The starting design was a 122-residue nanobody set against a DUF433 domain-containing protein from a Candidatus Woesearchaeota archaeon.

Target: MQQKIKQFKRITINPRIMVGKPVIKGTRIPVYVVLNMLGEGCDYNEIMKTYPDIKKEDILESLKFAAQFTNFEEIAV

Starting nanobody, numbered sequentially like the target: QVQLQESGGGLVQPGGSLRLSCSASGSVSSINFMGWYRQALGKQRELVANISSEGYPAYIDSVKGRFTISRDNAKNMVYLQMNSLKPEDTAVYFCNAARYDLETDELLGEYWGQGTQVTVSS

Here is the predicted structure of the unmutated complex.
């Protein structure tokens, strides 16, 4: 796929892992899980307590990853 | 190493349901993803659904809303509930277990079941 999506060092995308859904590198936790917890009002400490292998930087990069899709001009909705 | 055994395949009519089971034994603690692949006659094996050891699922678009992957870690079982089956779902379904290096995405180990036939025809 030819695309201009920013590369993210803490996020892995592999078609064989979670059917290509983004996963936080070093863990088995999909990015959507972290984003949903934030949307439900969990803070960073609650997320890291629930998933001890997740670091604050992983959560911040998950937010940056999601933000690119809200600013992607070619997305057909 | 890891041994996988599928069951639950069969012949069903369109709109019917089947539940596939996969039993895992051996050195299962190192497996970080399990899933179901399928291979229709004359086609390449394709990933259908994947589930992490924490129970987070993912599906290909053609089965979303119809198939549900789940797991029981206490029993080392993975299930695929297949509802609203269509003729295009006809294939041999394989259980897959994989160990990835979570930092590099390197595939360190992969195990397959023998396959179970699912046939959807009137």
């Amino acid at each position: 796929m030819q695309q201009k999506i920013k590369q993210f060092k803490r996020i892995t995308i592999n078609p064989r892992i979670m059917v290509g859904k983004p996963v936080i590198k070093g863990t088995r936790i999909p990015v959507y899980v972290v984003l949903n917890m934030l949307g439900e009002g969990c803070d960073y400490n609650e997320i890291m307590k629930t998933y001890p292998d997740i670091k604050k930087e992983d959560i911040l990069e998950s937010l940056k990853f999601a933000a690119q899709f809200t600013n992607f001009e070619e997305i057909a909705v | 190493q890891v041994q996988l055994q599928e069951s639950g395949g069969g012949l069903v009519q369109p709109g019917g349901s089947l539940r596939l089971s996969c039993s895992a034994s051996g050195s299962v603690s190192s497996i970080n993803f399990m899933g179901w692949y399928r291979q229709a006659l004359g086609k390449q094996r394709e990933l259908v659904a994947n589930i992490s050891s924490e129970g987070y699922p993912a599906y290909i678009d053609s089965v979303k809303g119809r198939f549900t992957i789940s797991r029981d870690n206490a029993k080392n079982m993975v299930y695929l509930q297949m509802n609203s089956l269509k003729p295009e779902d006809t294939a041999v379904y394989f259980c897959n277990a994989a160990r990835y290096d979570l930092e590099t995405d390197e595939l360190l180990g992969e195990y397959w079941g023998q396959g179970t036939q699912v046939t959807v025809s009137s």

The nanobody sat mostly on the target's loops. Its CDR1 lay against target I17, M18 and R28, while CDR2 stretched across M18, R28, P30, V33 and Y51. CDR3 reached target T12, R16 and G26 through R28, and the framework met R16 and V19. All structures and binding effects here came from computational prediction, not from experiments. Each trial mutated the parent sequence, the best nanobody up to that point.

## Trial 1

S52->Y replaced a CDR2 serine that only grazed target M18 and R28. The variant ranked far lower and was dropped. No reliable pose emerged, perhaps because there was too little room for a ring.

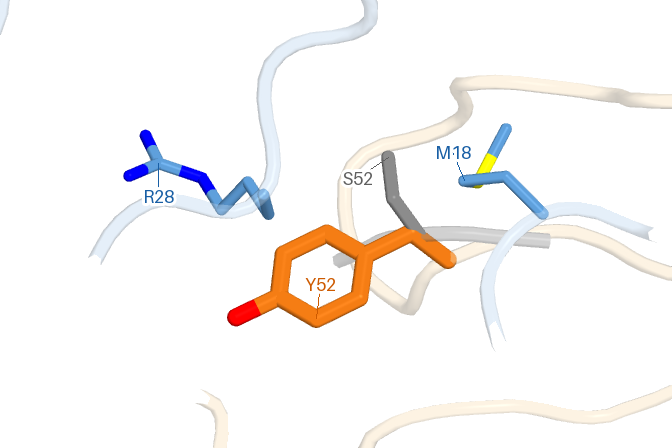
S52->Y near target M18 and R28, with the old side chain gray, the new one orange and target residues blue. Dashes in these pictures mark polar contacts in a single prediction; the text counts only contacts that most of the models share.

## Trial 2

Y56->F came with L102->G. The CDR2 tyrosine had rested on target P30, V33 and Y51, hydrogen-bonding to the last; the CDR3 leucine had covered G26, T27 and R28. The pair ranked worse and was discarded. Phenylalanine traded the hydrogen bond for contact with target M18 and I29, while glycine kept only a backbone bond to G26. Lost leucine packing was a plausible cause, though neither mutation was isolated.

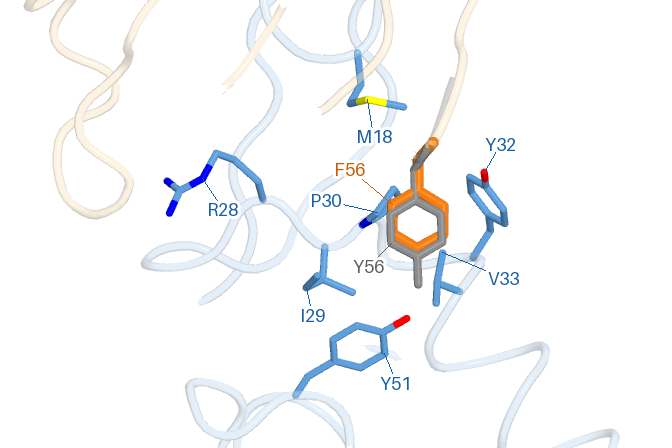
Y56->F among target I29, P30, V33 and Y51.

## Trial 3

F33->Y altered a CDR1 ring lying on target I17, M18 and R28, and E54->D shortened a CDR2 acid that touched I29 and formed a salt bridge with R28. Together they ranked higher, and both entered the parent sequence. Tyrosine stayed on I17 and M18, and aspartate kept the bridge while leaving I29. No added contact explained the gain.

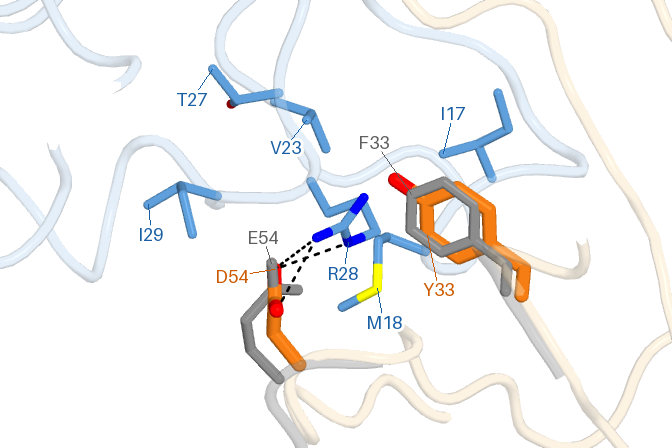
F33->Y and E54->D beside target I17, M18, R28 and I29.

## Trial 4

N32->D changed a CDR1 residue resting on target R28, while Y56->F again removed the hydroxyl bonded to target Y51. This combination was expected to enhance affinity, and both mutations were kept. The aspartate formed a salt bridge with R28, which binder Y33 now touched too. Phenylalanine lay against target I29, P30, V33 and Y51. Charge pairing and nonpolar packing could each have contributed.

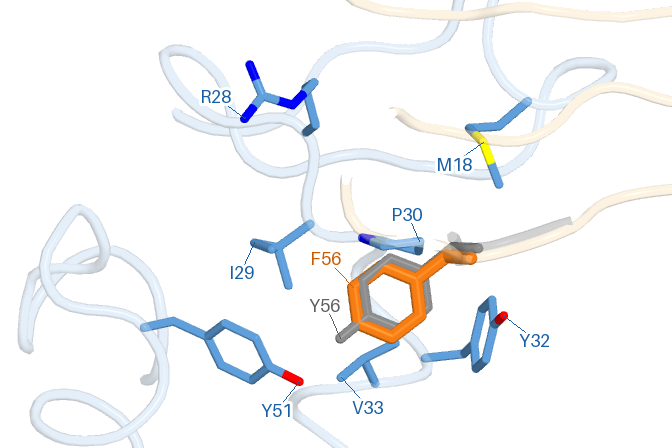
Y56->F against target I29, P30, V33 and Y51.

## Trial 5

L102->S replaced the leucine spanning target G26, T27 and R28. It was computed to be strongly unfavorable, so leucine stayed. Serine kept the backbone bond to G26 but lost T27 and R28, and binder E103 came off G26. The backbone bond apparently needed a larger side chain packing beside it.

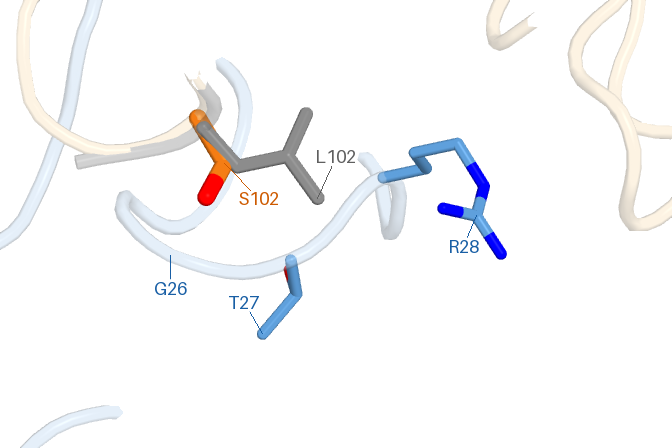
L102->S beside target G26, T27 and R28.

## Trial 6

D32->Y exchanged an acid paired with target R28 for an aromatic ring. The design ranked far worse and was set aside. Tyrosine still touched R28, but the salt bridge vanished, as did binder Y33's contact with that arginine. Packing seemed a poor substitute for negative charge.

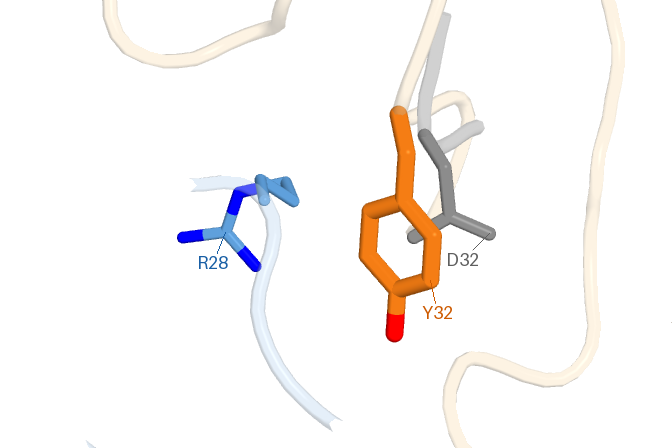
D32->Y next to target R28.

## Trial 7

A98->L enlarged a CDR3 residue with no stable target contact, and L102->S again shortened the side chain over target G26 through R28. The result ranked far lower, and neither was retained. The new leucine reached target R16, but serine lost the backbone bond and merely brushed G26. Since serine alone had fared similarly, the effect of A98->L remained unclear.

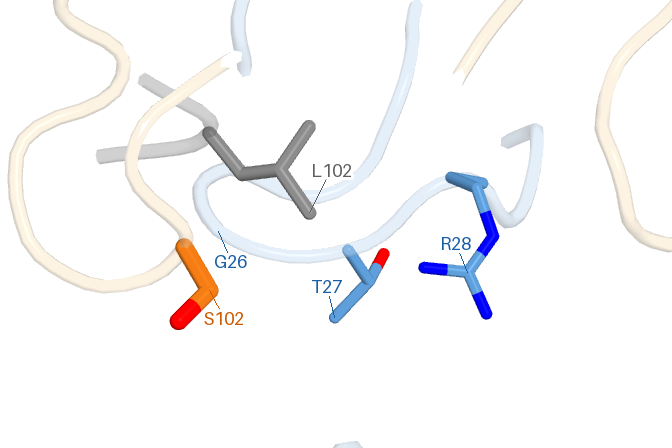
L102->S along target G26, T27 and R28.

## Trial 8

F56->D put an acid in place of the ring on target I29, P30, V33 and Y51, while Y100->R replaced a CDR3 tyrosine on target I17. The pair was expected to reduce affinity sharply and was rejected. The complex could not be modelled with confidence. Both mutations brought charge to largely nonpolar surfaces, so either might have been responsible.

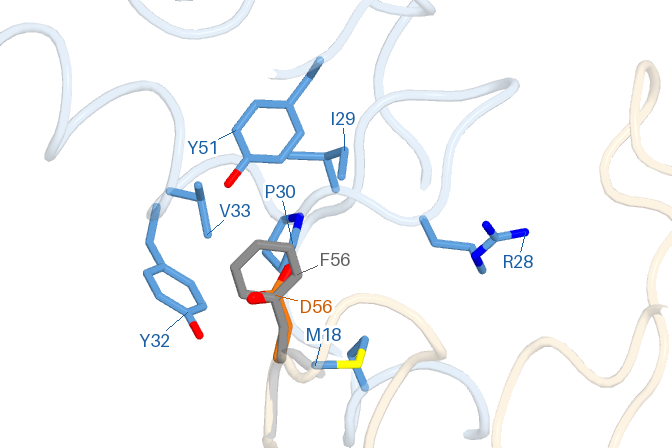
F56->D, overlaid on the earlier design's pose, near target I29, P30, V33 and Y51.

## Trial 9

S53->D replaced a CDR2 serine hydrogen-bonded to target R28, and L107->M changed a CDR3 leucine that skimmed target R16. The variant ranked lower, leaving the parent sequence in place. Yet aspartate made a salt bridge with R28, and methionine settled against R16. Possibly another acid beside binder D32 and D54 crowded like charges, but the contacts alone did not explain the drop.

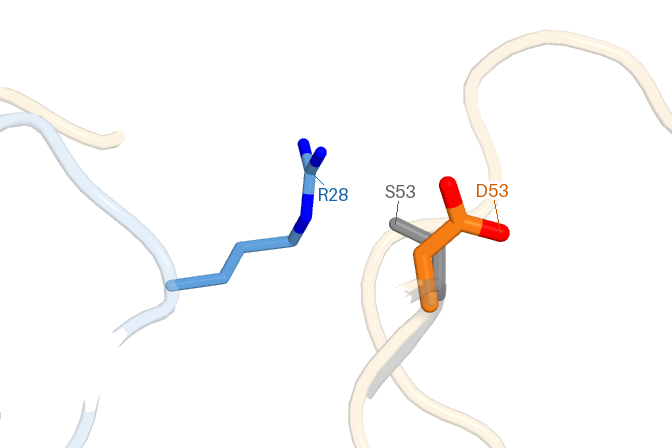
S53->D facing target R28.

## Trial 10

Y33->F removed the hydroxyl from the ring on target I17, M18 and R28, and L102->G removed the side chain covering G26 through R28. These were computed to be highly unfavorable and were abandoned. Phenylalanine kept the ring's contacts, but glycine held only the backbone bond, and binder D54 lost its bridge to R28. Earlier results at position 102 made glycine the likelier cause.

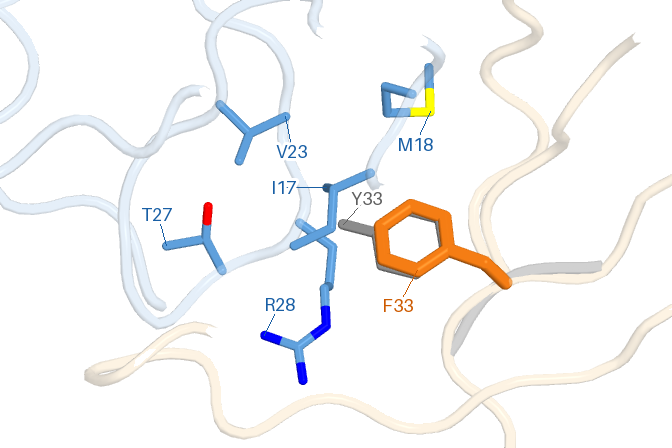
Y33->F beside target I17, M18 and R28.

## Trial 11

N50->D changed a CDR2 asparagine that lay against target M18 and hydrogen-bonded to its backbone. The variant ranked better and became the parent sequence. Aspartate made the same contacts. A charged acceptor may have strengthened the hydrogen bond or suited nearby target R16, although no salt bridge appeared.

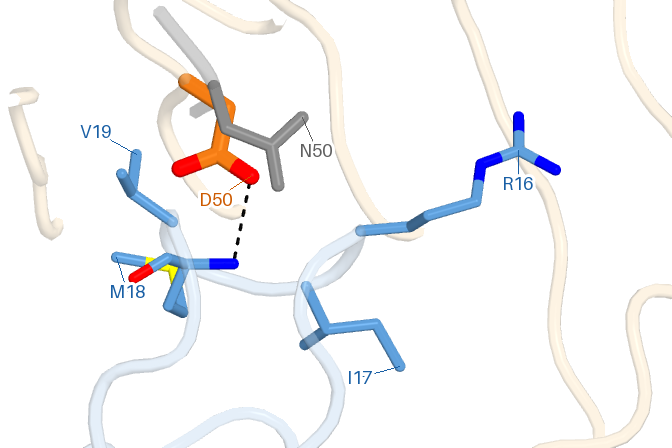
N50->D by the target loop from R16 to V19.

## Trial 12

Y33->W enlarged the ring on target I17, M18 and R28, while S52->F replaced the serine at the edge of M18 and R28. The design ranked far worse and went no further. Tryptophan kept the same partners and phenylalanine reached R28, but binder D32 and S53 lost their bonds to that arginine. Added bulk probably disturbed this polar arrangement, echoing the earlier ring at position 52.

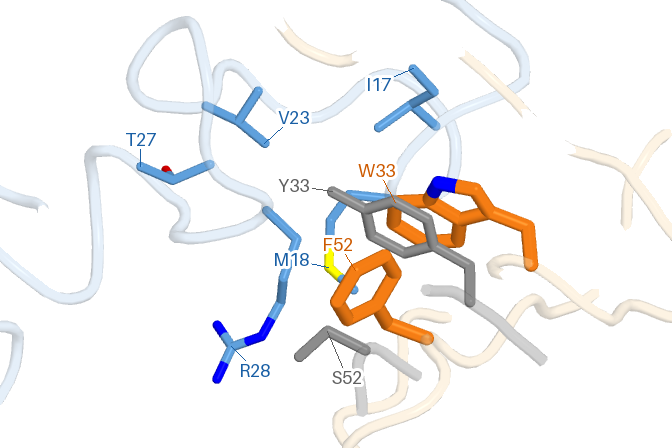
Y33->W and S52->F around target I17, M18 and R28.

## Trial 13

L107->W enlarged the leucine in light contact with target R16. It was expected to reduce affinity and was not adopted. Tryptophan lay on target R16 and I17, but binder L102 lost its backbone bond to G26, and E103 lost contact there too. The large ring may have shifted CDR3 at the expense of more valuable contacts.

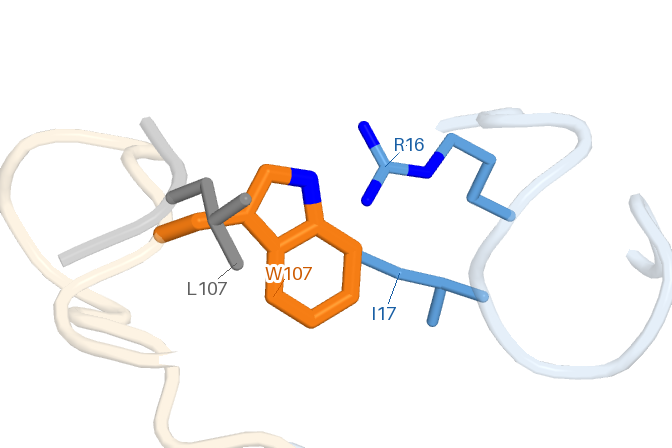
L107->W beside target R16 and I17.

## Trial 14

D32->L removed an acid bridging to target R28, and F56->Y restored the hydroxyl on the ring over I29, P30, V33 and Y51. The pair ranked far lower and was discarded. No dependable pose was found. Losing the charge at binder position 32 fitted the earlier D32->Y result, though the hydroxyl's share was unknown.

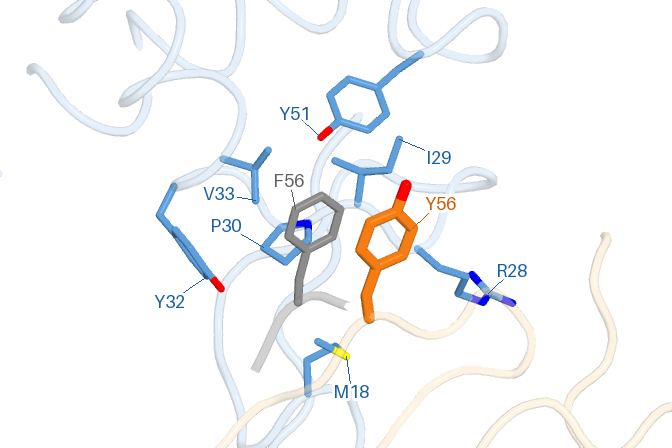
F56->Y near target I29, P30, V33 and Y51.

## Trial 15

Y33->V shrank the side chain on target I17, M18 and R28, while Y59->D changed a CDR2 tyrosine that grazed target V19 and K21. The combination was computed to be very unfavorable, and the parent sequence stood. Valine scarcely reached I17 and R28, and aspartate only brushed V19. Binder S53 and D54 lost their bonds to R28, although D105 gained a salt bridge there. The missing ring may have let the interface rearrange.

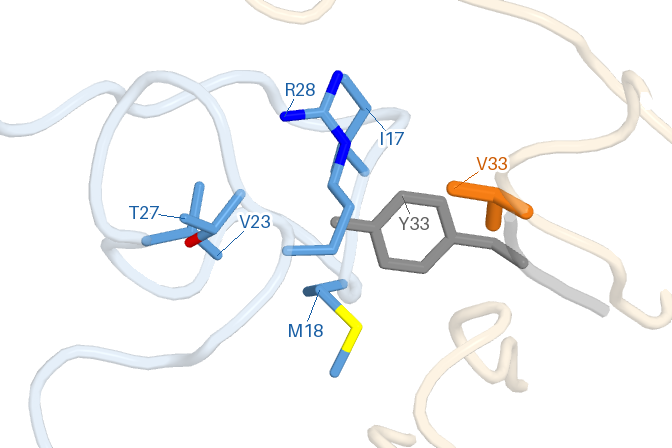
Y33->V near target I17, M18 and R28.

## Trial 16

L102->M swapped the leucine over target G26, T27 and R28 for an unbranched side chain of similar size. It ranked lower, so leucine remained. Methionine preserved the packing and backbone bond, but binder E103 slipped off G26. Nonpolar bulk seemed to explain the milder loss than with serine, with leucine's branched shape perhaps fitting best.

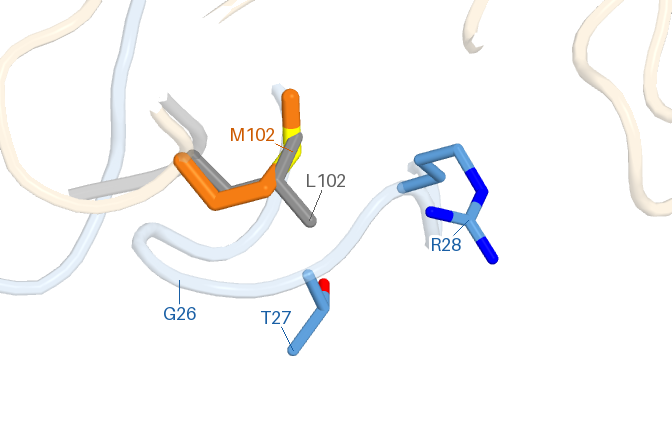
L102->M over target G26, T27 and R28.

## Trial 17

Y33->V, now alone, replaced the ring on target I17, M18 and R28. It ranked far worse and was dropped. Valine again hardly touched the target, binder S53 and D54 lost their bonds to R28, and binder P57 lost its backbone bond to target Y32. This mutation was thus sufficient for a large loss, suggesting that the ring also supported CDR2's placement.

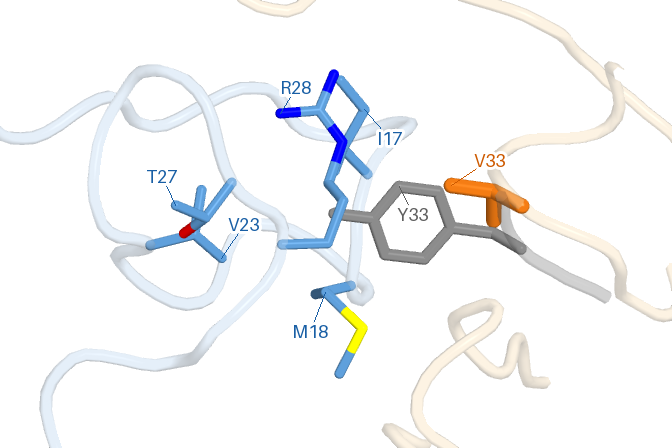
Y33->V alone, with target I17, M18 and R28.

## Trial 18

D50->N neutralized the acid bonded to the target's M18 backbone, and D54->A removed an acid paired with target R28. Together they were expected to reduce affinity greatly, and neither was kept. Asparagine bonded to the backbone of R16 and M18, while alanine only grazed I29. Binder S53 also lost its bond to R28, and a new bridge from D105 apparently did not compensate. Both lost charges probably mattered.

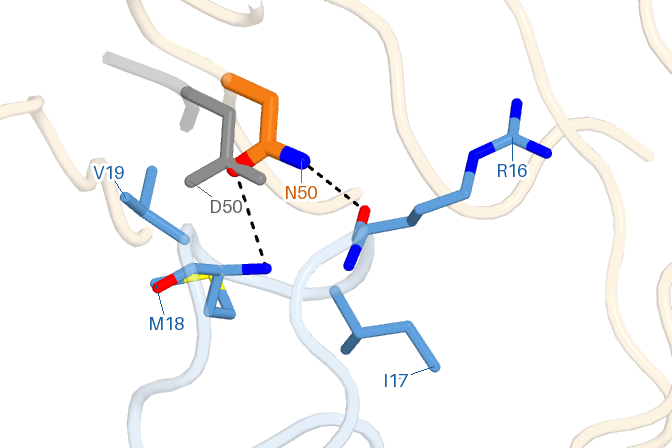
D50->N beside target R16, I17, M18 and V19.

## What the target wanted

The best design came from trial 11 and carried N32->D, F33->Y, N50->D, E54->D and Y56->F. It ranked far higher than the start, with a confidently predicted interface.

Final nanobody: QVQLQESGGGLVQPGGSLRLSCSASGSVSSIDYMGWYRQALGKQRELVADISSDGFPAYIDSVKGRFTISRDNAKNMVYLQMNSLKPEDTAVYFCNAARYDLETDELLGEYWGQGTQVTVSS

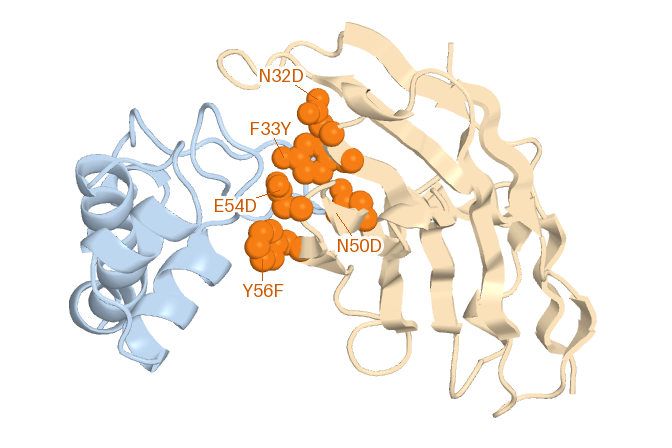
The final complex, with the target pale blue, the binder pale orange and the side chains differing from the start as orange spheres.

The predictions favored surrounding target R28 with aspartates at binder positions 32 and 54 and a hydrogen-bonding serine at 53. They also favored aspartate at 50 against the M18 backbone. Nonpolar surfaces called for an aromatic ring at 33 over I17 and M18, phenylalanine at 56 over I29, P30, V33 and Y51, and leucine at 102 along G26 through R28. The choices at 32, 33, 54 and 56 arrived in pairs, so their separate gains remained uncertain.

The predictions argued against rings at binder position 52, tryptophan at 107, small residues at 33 or 102, and removing the acids around target R28. Extra contacts were no guarantee of improvement, especially when they came with weakened contacts to target R28 or G26.